# Side-chain changes in a minibinder against an Rrf2 family regulator

The target was a bacterial transcriptional regulator of the Rrf2 family. Its site combined two helices with neighbouring strands and loops, presenting nonpolar side chains alongside several basic ones. The binding effects described here, like the structures, were computed and never measured.

Target sequence: MRLTYKGDYALKILLDLALKYKPGATQQELVQIKDISKRQDIPFKYLGQIILTLKGAGYIYSKRGHDGGIFLAKHPGKITLGEIVRLTDGPTSPITCVSNTGPSKCDYSKKCPFKGVWEKVRDSVNEIVDNVTIEDMAIKCKANTKNILDYSI

Starting binder, 91 residues: SLLREVVREELMEEYEDVLEEYAGREDLQAGIDYFEENFDDFADEMAEFAKENIPNYENLSEEELKAKVDDMYDVIYQFIQLVIEEYAEQQ

Co-folded model of the target and the binder:
Amino acid sequence: MRLTYKGDYALKILLDLALKYKPGATQQELVQIKDISKRQDIPFKYLGQIILTLKGAGYIYSKRGHDGGIFLAKHPGKITLGEIVRLTDGPTSPITCVSNTGPSKCDYSKKCPFKGVWEKVRDSVNEIVDNVTIEDMAIKCKANTKNILDYSI
Amino acid sequence: SLLREVVREELMEEYEDVLEEYAGREDLQAGIDYFEENFDDFADEMAEFAKENIPNYENLSEEELKAKVDDMYDVIYQFIQLVIEEYAEQQ
Repeated sequence: MRLTYKGDYALKILLDLALKYKPGATQQELVQIKDISKRQDIPFKYLGQIILTLKGAGYIYSKRGHDGGIFLAKHPGKITLGEIVRLTDGPTSPITCVSNTGPSKCDYSKKCPFKGVWEKVRDSVNEIVDNVTIEDMAIKCKANTKNILDYSI
Repeated sequence: SLLREVVREELMEEYEDVLEEYAGREDLQAGIDYFEENFDDFADEMAEFAKENIPNYENLSEEELKAKVDDMYDVIYQFIQLVIEEYAEQQ
């Protein structure tokens, strides 16, 4: 698995939105892209690209106008870290010949003696990242935020 | 180019909406003037952004490009706001 700045920033954006998400609410709190840029220290041009990626994949909605903004399109408990990393950075397998989500490009994959090892690495990574959600991270973030605020006192 | 013309038109539409939001904000006037004076440079910047985010844009019709660029309205709107607010804060 390879995590780039795109994957890191995408997770931070979704976390920021999850902290404001209200399950079952008829209207969600709208978040300004420029405010996320400042809060998360993400350069605006990178943020814009990632927002468009997340919007196109159905993870966020936007609303027009001066009272507009963005919000999560689905419950943060339904968004795994693994699916976001695969969206932004590609397969979470160590090599393409064992990818479950990307095309296999290895002509020797059926006879490769190393394939079993890479499948175990893939399975181990996916076991971790596909069982952690953005909601899990939001809960942890709220606990850590109290500790951070206590330092300011 | 066709993409640049489409982006420039969308930037102007979003800029008009930002001006309505900022009506009466004299503290932002310097940023508003700055954006207007440099509008074509910002249109070029947004056109380069659009090129990076619209796959196969050279082969799209004008209607297809307009739809793709329209879907960027939230990024374009807040780009304008950011430029205006940051310049005004420096004054």

The binder initially laid its third helix across target Ile33, Phe44, Leu52 and Ser62, with further contacts from helices 1 and 2. Every swap was made in the binder, and each mutant was built from and compared with the incumbent, the best design up to that point.

## 1. Positions 49 and 79

Phe49Leu/Phe79Leu scored about level with the starting design, which remained the incumbent. Leu49 retained the packing on target Gly48, Gln49 and Leu52, while Leu79 kept target Phe44 and added Gly48. Elsewhere, new packing came with the loss of two salt bridges and a hydrogen bond. Neither position seemed to require an aromatic ring.

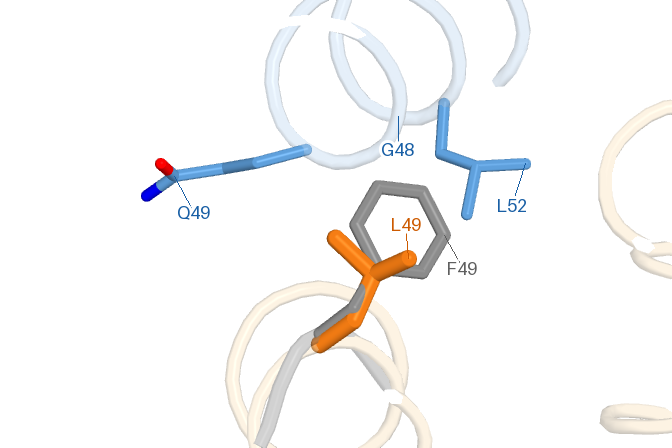
Phe49Leu by target Gly48, Gln49 and Leu52, with the old binder laid onto the new pose (old side chain gray, new orange, target residues blue). These views use one predicted model apiece and draw its polar contacts as dashes; some don't hold up in repeat predictions, and the text doesn't count them.

## 2. Positions 75 and 79

Val75Ile/Phe79Tyr was predicted to improve binding and became the incumbent. Both helix 3 residues kept their partners, Ile75 against target Phe44, Gly48 and Leu52, and Tyr79 against Phe44. Binder Tyr73 gained a hydrogen bond to the backbone of target Arg64. Isoleucine's extra carbon may have filled the nonpolar patch better, although neither swap was tested alone.

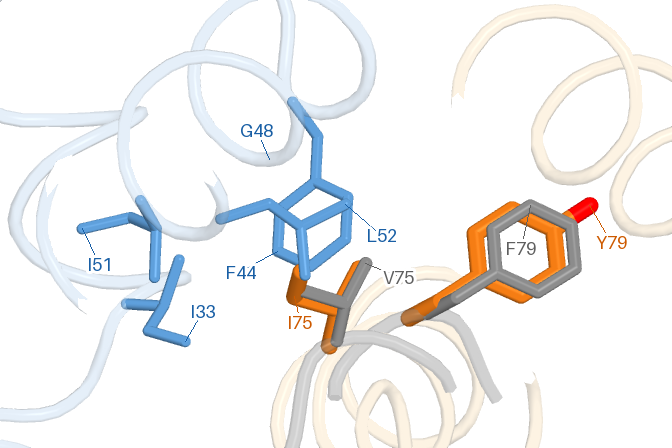
Val75Ile/Phe79Tyr near target Phe44, Gly48, Ile51 and Leu52.

## 3. Positions 73 and 85

Predicted affinity fell sharply with Tyr73Gln/Glu85Gln, and no reliable complex emerged. Tyr73 had lain along target Ser62, Lys63 and Arg64, making backbone hydrogen bonds, while Glu85 had paired with target Lys34. Removing a ring and a charge together probably weakened two separate footholds on helix 3.

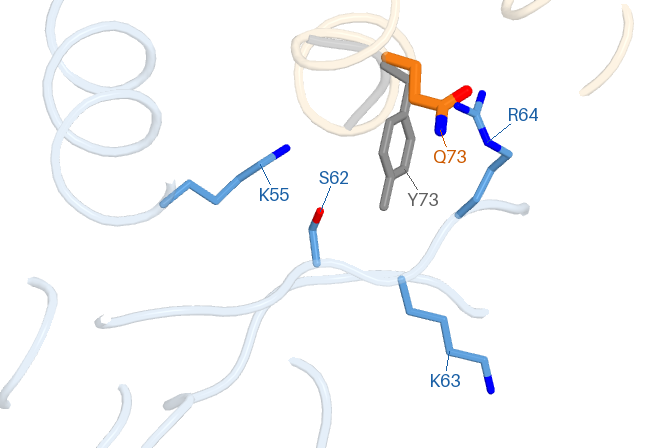
Tyr73Gln laid onto the earlier pose, beside target Ser62, Lys63 and Arg64.

## 4. Positions 72 and 75

Met72Pro/Ile75Met scored far below the incumbent, and its placement on the target was uncertain. Both original residues had packed on target Leu52. Proline lacks a backbone amide hydrogen and may have distorted helix 3, so the result said little about methionine at 75.

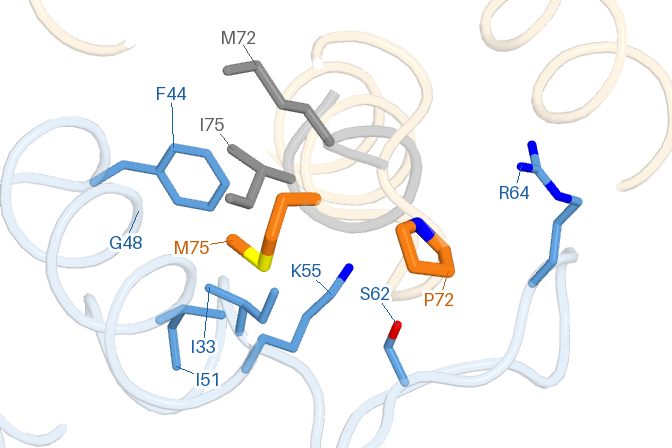
Met72Pro/Ile75Met laid onto the earlier pose, near target Phe44, Gly48 and Ile51.

## 5. Positions 72 and 74

Met72Gln/Asp74Glu was inferior by the score. Gln72 still touched target Leu52, though with a more polar side chain. Glu74 retained target Ile33 but lost aspartate's salt bridge to Lys55 and its hydrogen bond to Ser62. Since the charge was conserved, the extra length probably misplaced the carboxylate.

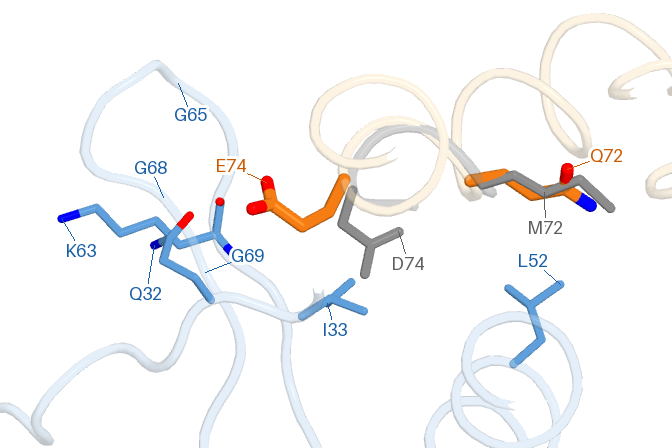
Met72Gln/Asp74Glu near target Ile33, Leu52 and Lys63.

## 6. Positions 19 and 78

With Leu19Lys/Gln78His, predicted affinity rose greatly, and the mutant replaced the incumbent. Position 19, in helix 1, had no persistent target contact before or after. His78 gave up glutamine's hydrogen bonds to the backbone of target Ile33 and Lys34 and instead packed on both, as well as on Phe44. Binder Met46 also reached that phenylalanine. A flat ring may have suited this surface, but an indirect contribution from Lys19 could not be excluded.

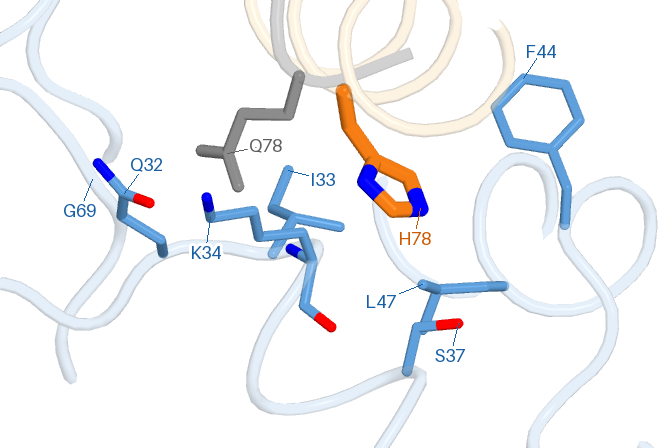
Gln78His among target Ile33, Lys34 and Phe44.

## 7. Positions 52 and 81

Glu52Arg/Gln81Glu was predicted to impair binding severely. Glu81 gained a salt bridge to target Lys34, but Arg52, in helix 2, lost the one glutamate had made with target Lys45 and found no lasting partner. Charge reversal beside a lysine, with some packing lost elsewhere, plausibly outweighed the new pair.

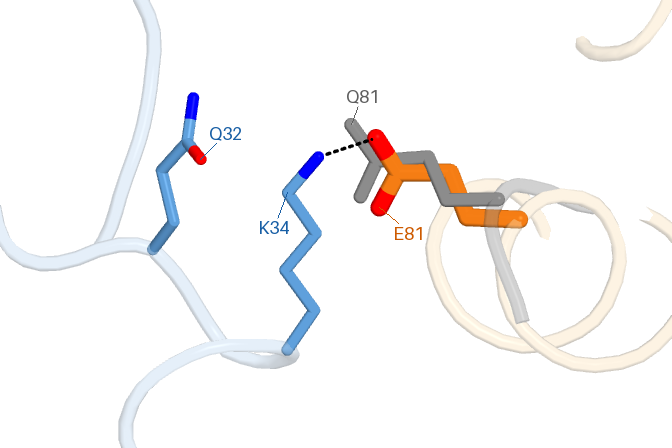
Gln81Glu beside target Gln32 and Lys34.

## 8. Positions 49 and 72

Phe49His/Met72Val scored well below the incumbent and yielded no dependable binding geometry. Both original side chains had covered target Leu52. Given that leucine had been tolerated at 49, histidine's polarity or valine's shorter reach was a likelier cause than the loss of phenylalanine as such.

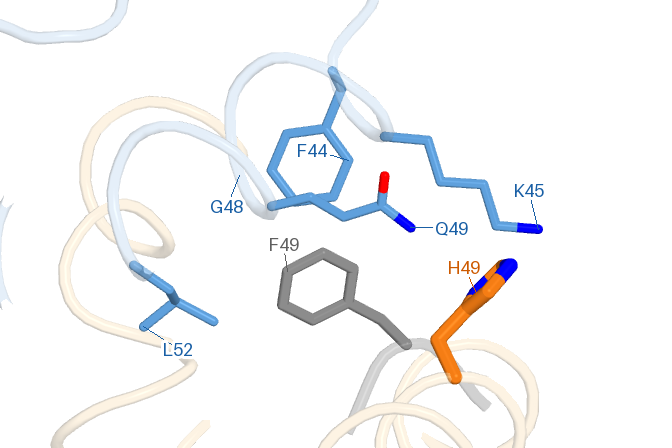
Phe49His laid onto the earlier pose, by target Gly48, Gln49 and Leu52.

## 9. Positions 53 and 74

Predicted affinity dropped steeply for Asn53His/Asp74Gln. His53 kept target Leu52 and added Gln49. Gln74 turned to the target's Lys63 backbone and Gly69, abandoning Ile33, Lys55 and Ser62. As with glutamate earlier, a longer side chain failed to reproduce aspartate's contacts, suggesting that this position called for a short acid.

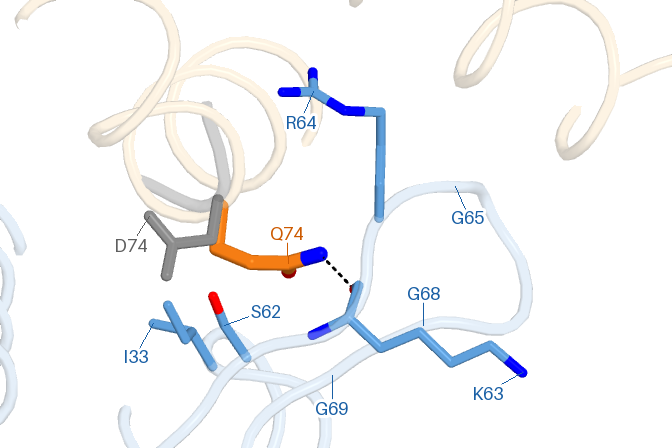
Asp74Gln near target Ser62, Lys63 and Gly69.

## 10. Positions 17 and 78

Asp17Glu/His78Tyr was superior by the score, and both swaps were carried forward. Residue 17 only grazed target Gly65 and His66 in either form. Tyr78 preserved histidine's packing, extended it to target Ser37 and Leu47, and hydrogen-bonded to Ser37, while binder Phe49 gained target Phe44. The phenol's longer reach offered a plausible explanation, though its effect was not isolated.

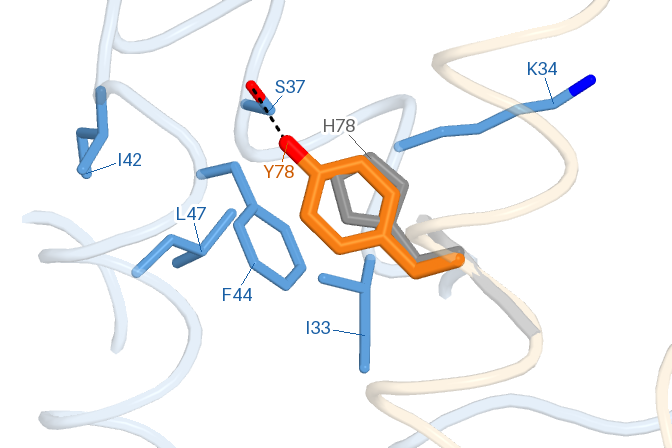
His78Tyr among target Ile33, Lys34, Ser37, Phe44 and Leu47.

## 11. Positions 79 and 82

Tyr79Trp/Leu82Gln proved greatly inferior by the score. Trp79 still met target Phe44, but Gln82 lost leucine's contact with it, and binder Phe49 lost its own. The exposed ring probably favored nonpolar cover, although tryptophan's bulk may also have disturbed its neighbours.

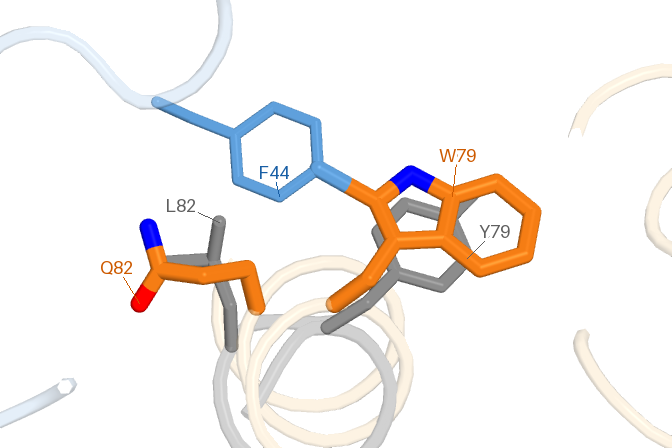
Tyr79Trp/Leu82Gln around target Phe44.

## 12. Positions 21 and 46

Glu21Asp/Met46Gln caused a large fall in predicted affinity. The shorter Asp21 no longer reached target His66, and Gln46, in helix 2, exchanged packing on target Phe44 for a hydrogen bond to Gln49. The binder shifted, and its new contacts apparently did not compensate for thinner cover on Phe44 and a lost salt bridge from binder Glu10 to target Arg64.

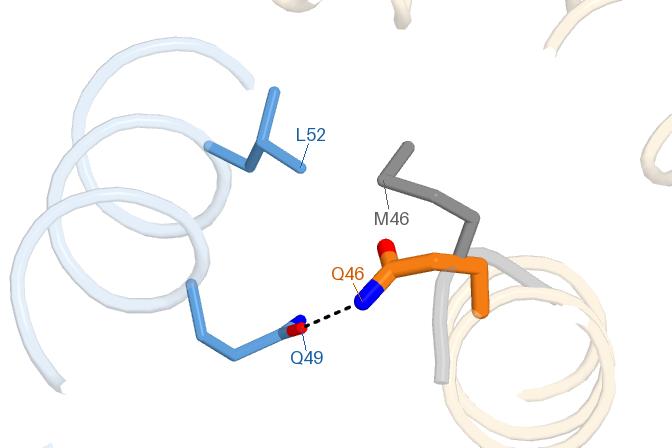
Met46Gln by target Gln49 and Leu52, with the old binder laid onto the new pose.

## 13. Positions 21 and 73

Glu21Leu/Tyr73Trp scored below the incumbent. Leu21 lost contact with target His66. Trp73 still lay along target residues 62 to 64, but without tyrosine's backbone hydrogen bonds, and the adjacent binder Asp74 lost some packing. A ring alone therefore seemed an incomplete substitute for the phenol.

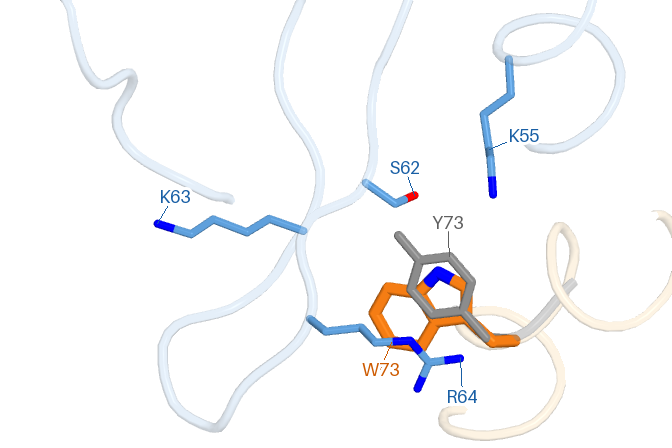
Tyr73Trp against target Ser62, Lys63 and Arg64.

## 14. Positions 21 and 81

A major impairment of binding was predicted for Glu21Arg/Gln81Leu. Arg21 retained target His66 and hydrogen-bonded to Gln32, but brought its positive charge close to Lys34. Leu81 scarcely reached that lysine, on which glutamine had packed. Repulsion may have contributed, along with the departure of binder Glu20 and Tyr77 from target His66.

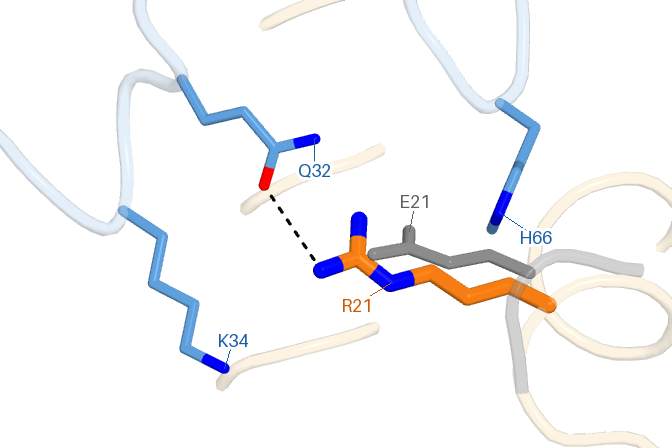
Glu21Arg near target Gln32, Lys34 and His66.

## 15. Positions 14 and 78

Glu14Pro/Tyr78Trp scored far below the incumbent. Pro14 removed a salt bridge to target Arg64 and may have bent helix 1, whose Glu10 and Glu20 also lost their contacts. Trp78 kept tyrosine's packing partners but not its hydrogen bond to target Ser37. Either swap could have been responsible.

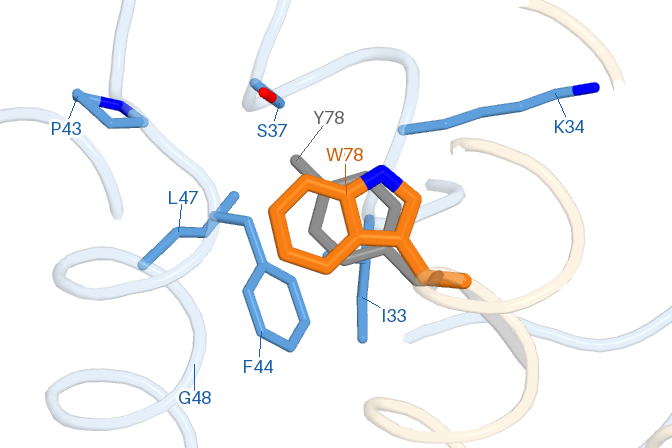
Tyr78Trp among target Ile33, Ser37, Phe44 and Leu47.

## The final design and what the target favored

The best design was mutant 10, which carried Asp17Glu/Leu19Lys/Val75Ile/Gln78Tyr/Phe79Tyr. It scored far above the start, and its interface was predicted with confidence.

Final binder: SLLREVVREELMEEYEEVKEEYAGREDLQAGIDYFEENFDDFADEMAEFAKENIPNYENLSEEELKAKVDDMYDIIYYYIQLVIEEYAEQQ

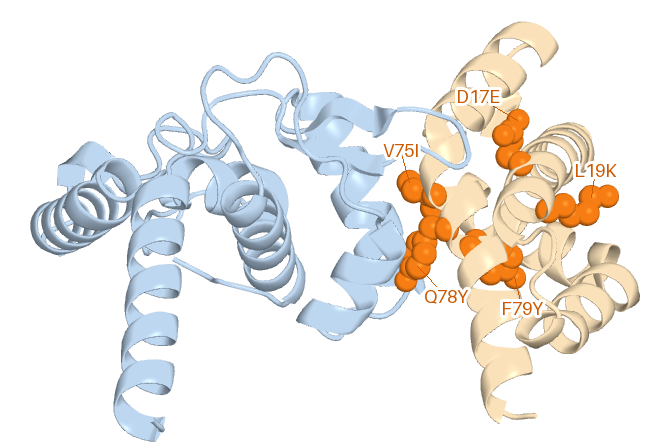
The final complex, with the target pale blue, the binder pale orange and side chains differing from the start as orange spheres.

Because swaps came in pairs, preferences at single positions remained inferences. The predictions favored hydrophobic cover over target Phe44 and Leu52, supplied by binder Met46, Phe49, Met72, Ile75, Tyr79 and Leu82, with leucine tolerated at 49 and 79. On helix 3 they favored tyrosines that both packed and hydrogen-bonded, at 78 to target Ser37 and at 73 to the target's strand backbone, together with a short acid at 74 for target Lys55 and Ser62.

Around this centre, the predictions favored acids facing the target's basic residues: binder Glu10, Glu14 and Asp70 for Arg64, Glu52 for Lys45, Asp71 for Lys55, and Glu85 for Lys34 and Lys38. Glutamate also appeared preferable at 21, beside target His66. The features to avoid, by the same predictions, were prolines within helices, positive charges beside target lysines, polar replacements in the hydrophobic patch, longer side chains at 74, and tryptophan in place of the interface tyrosines.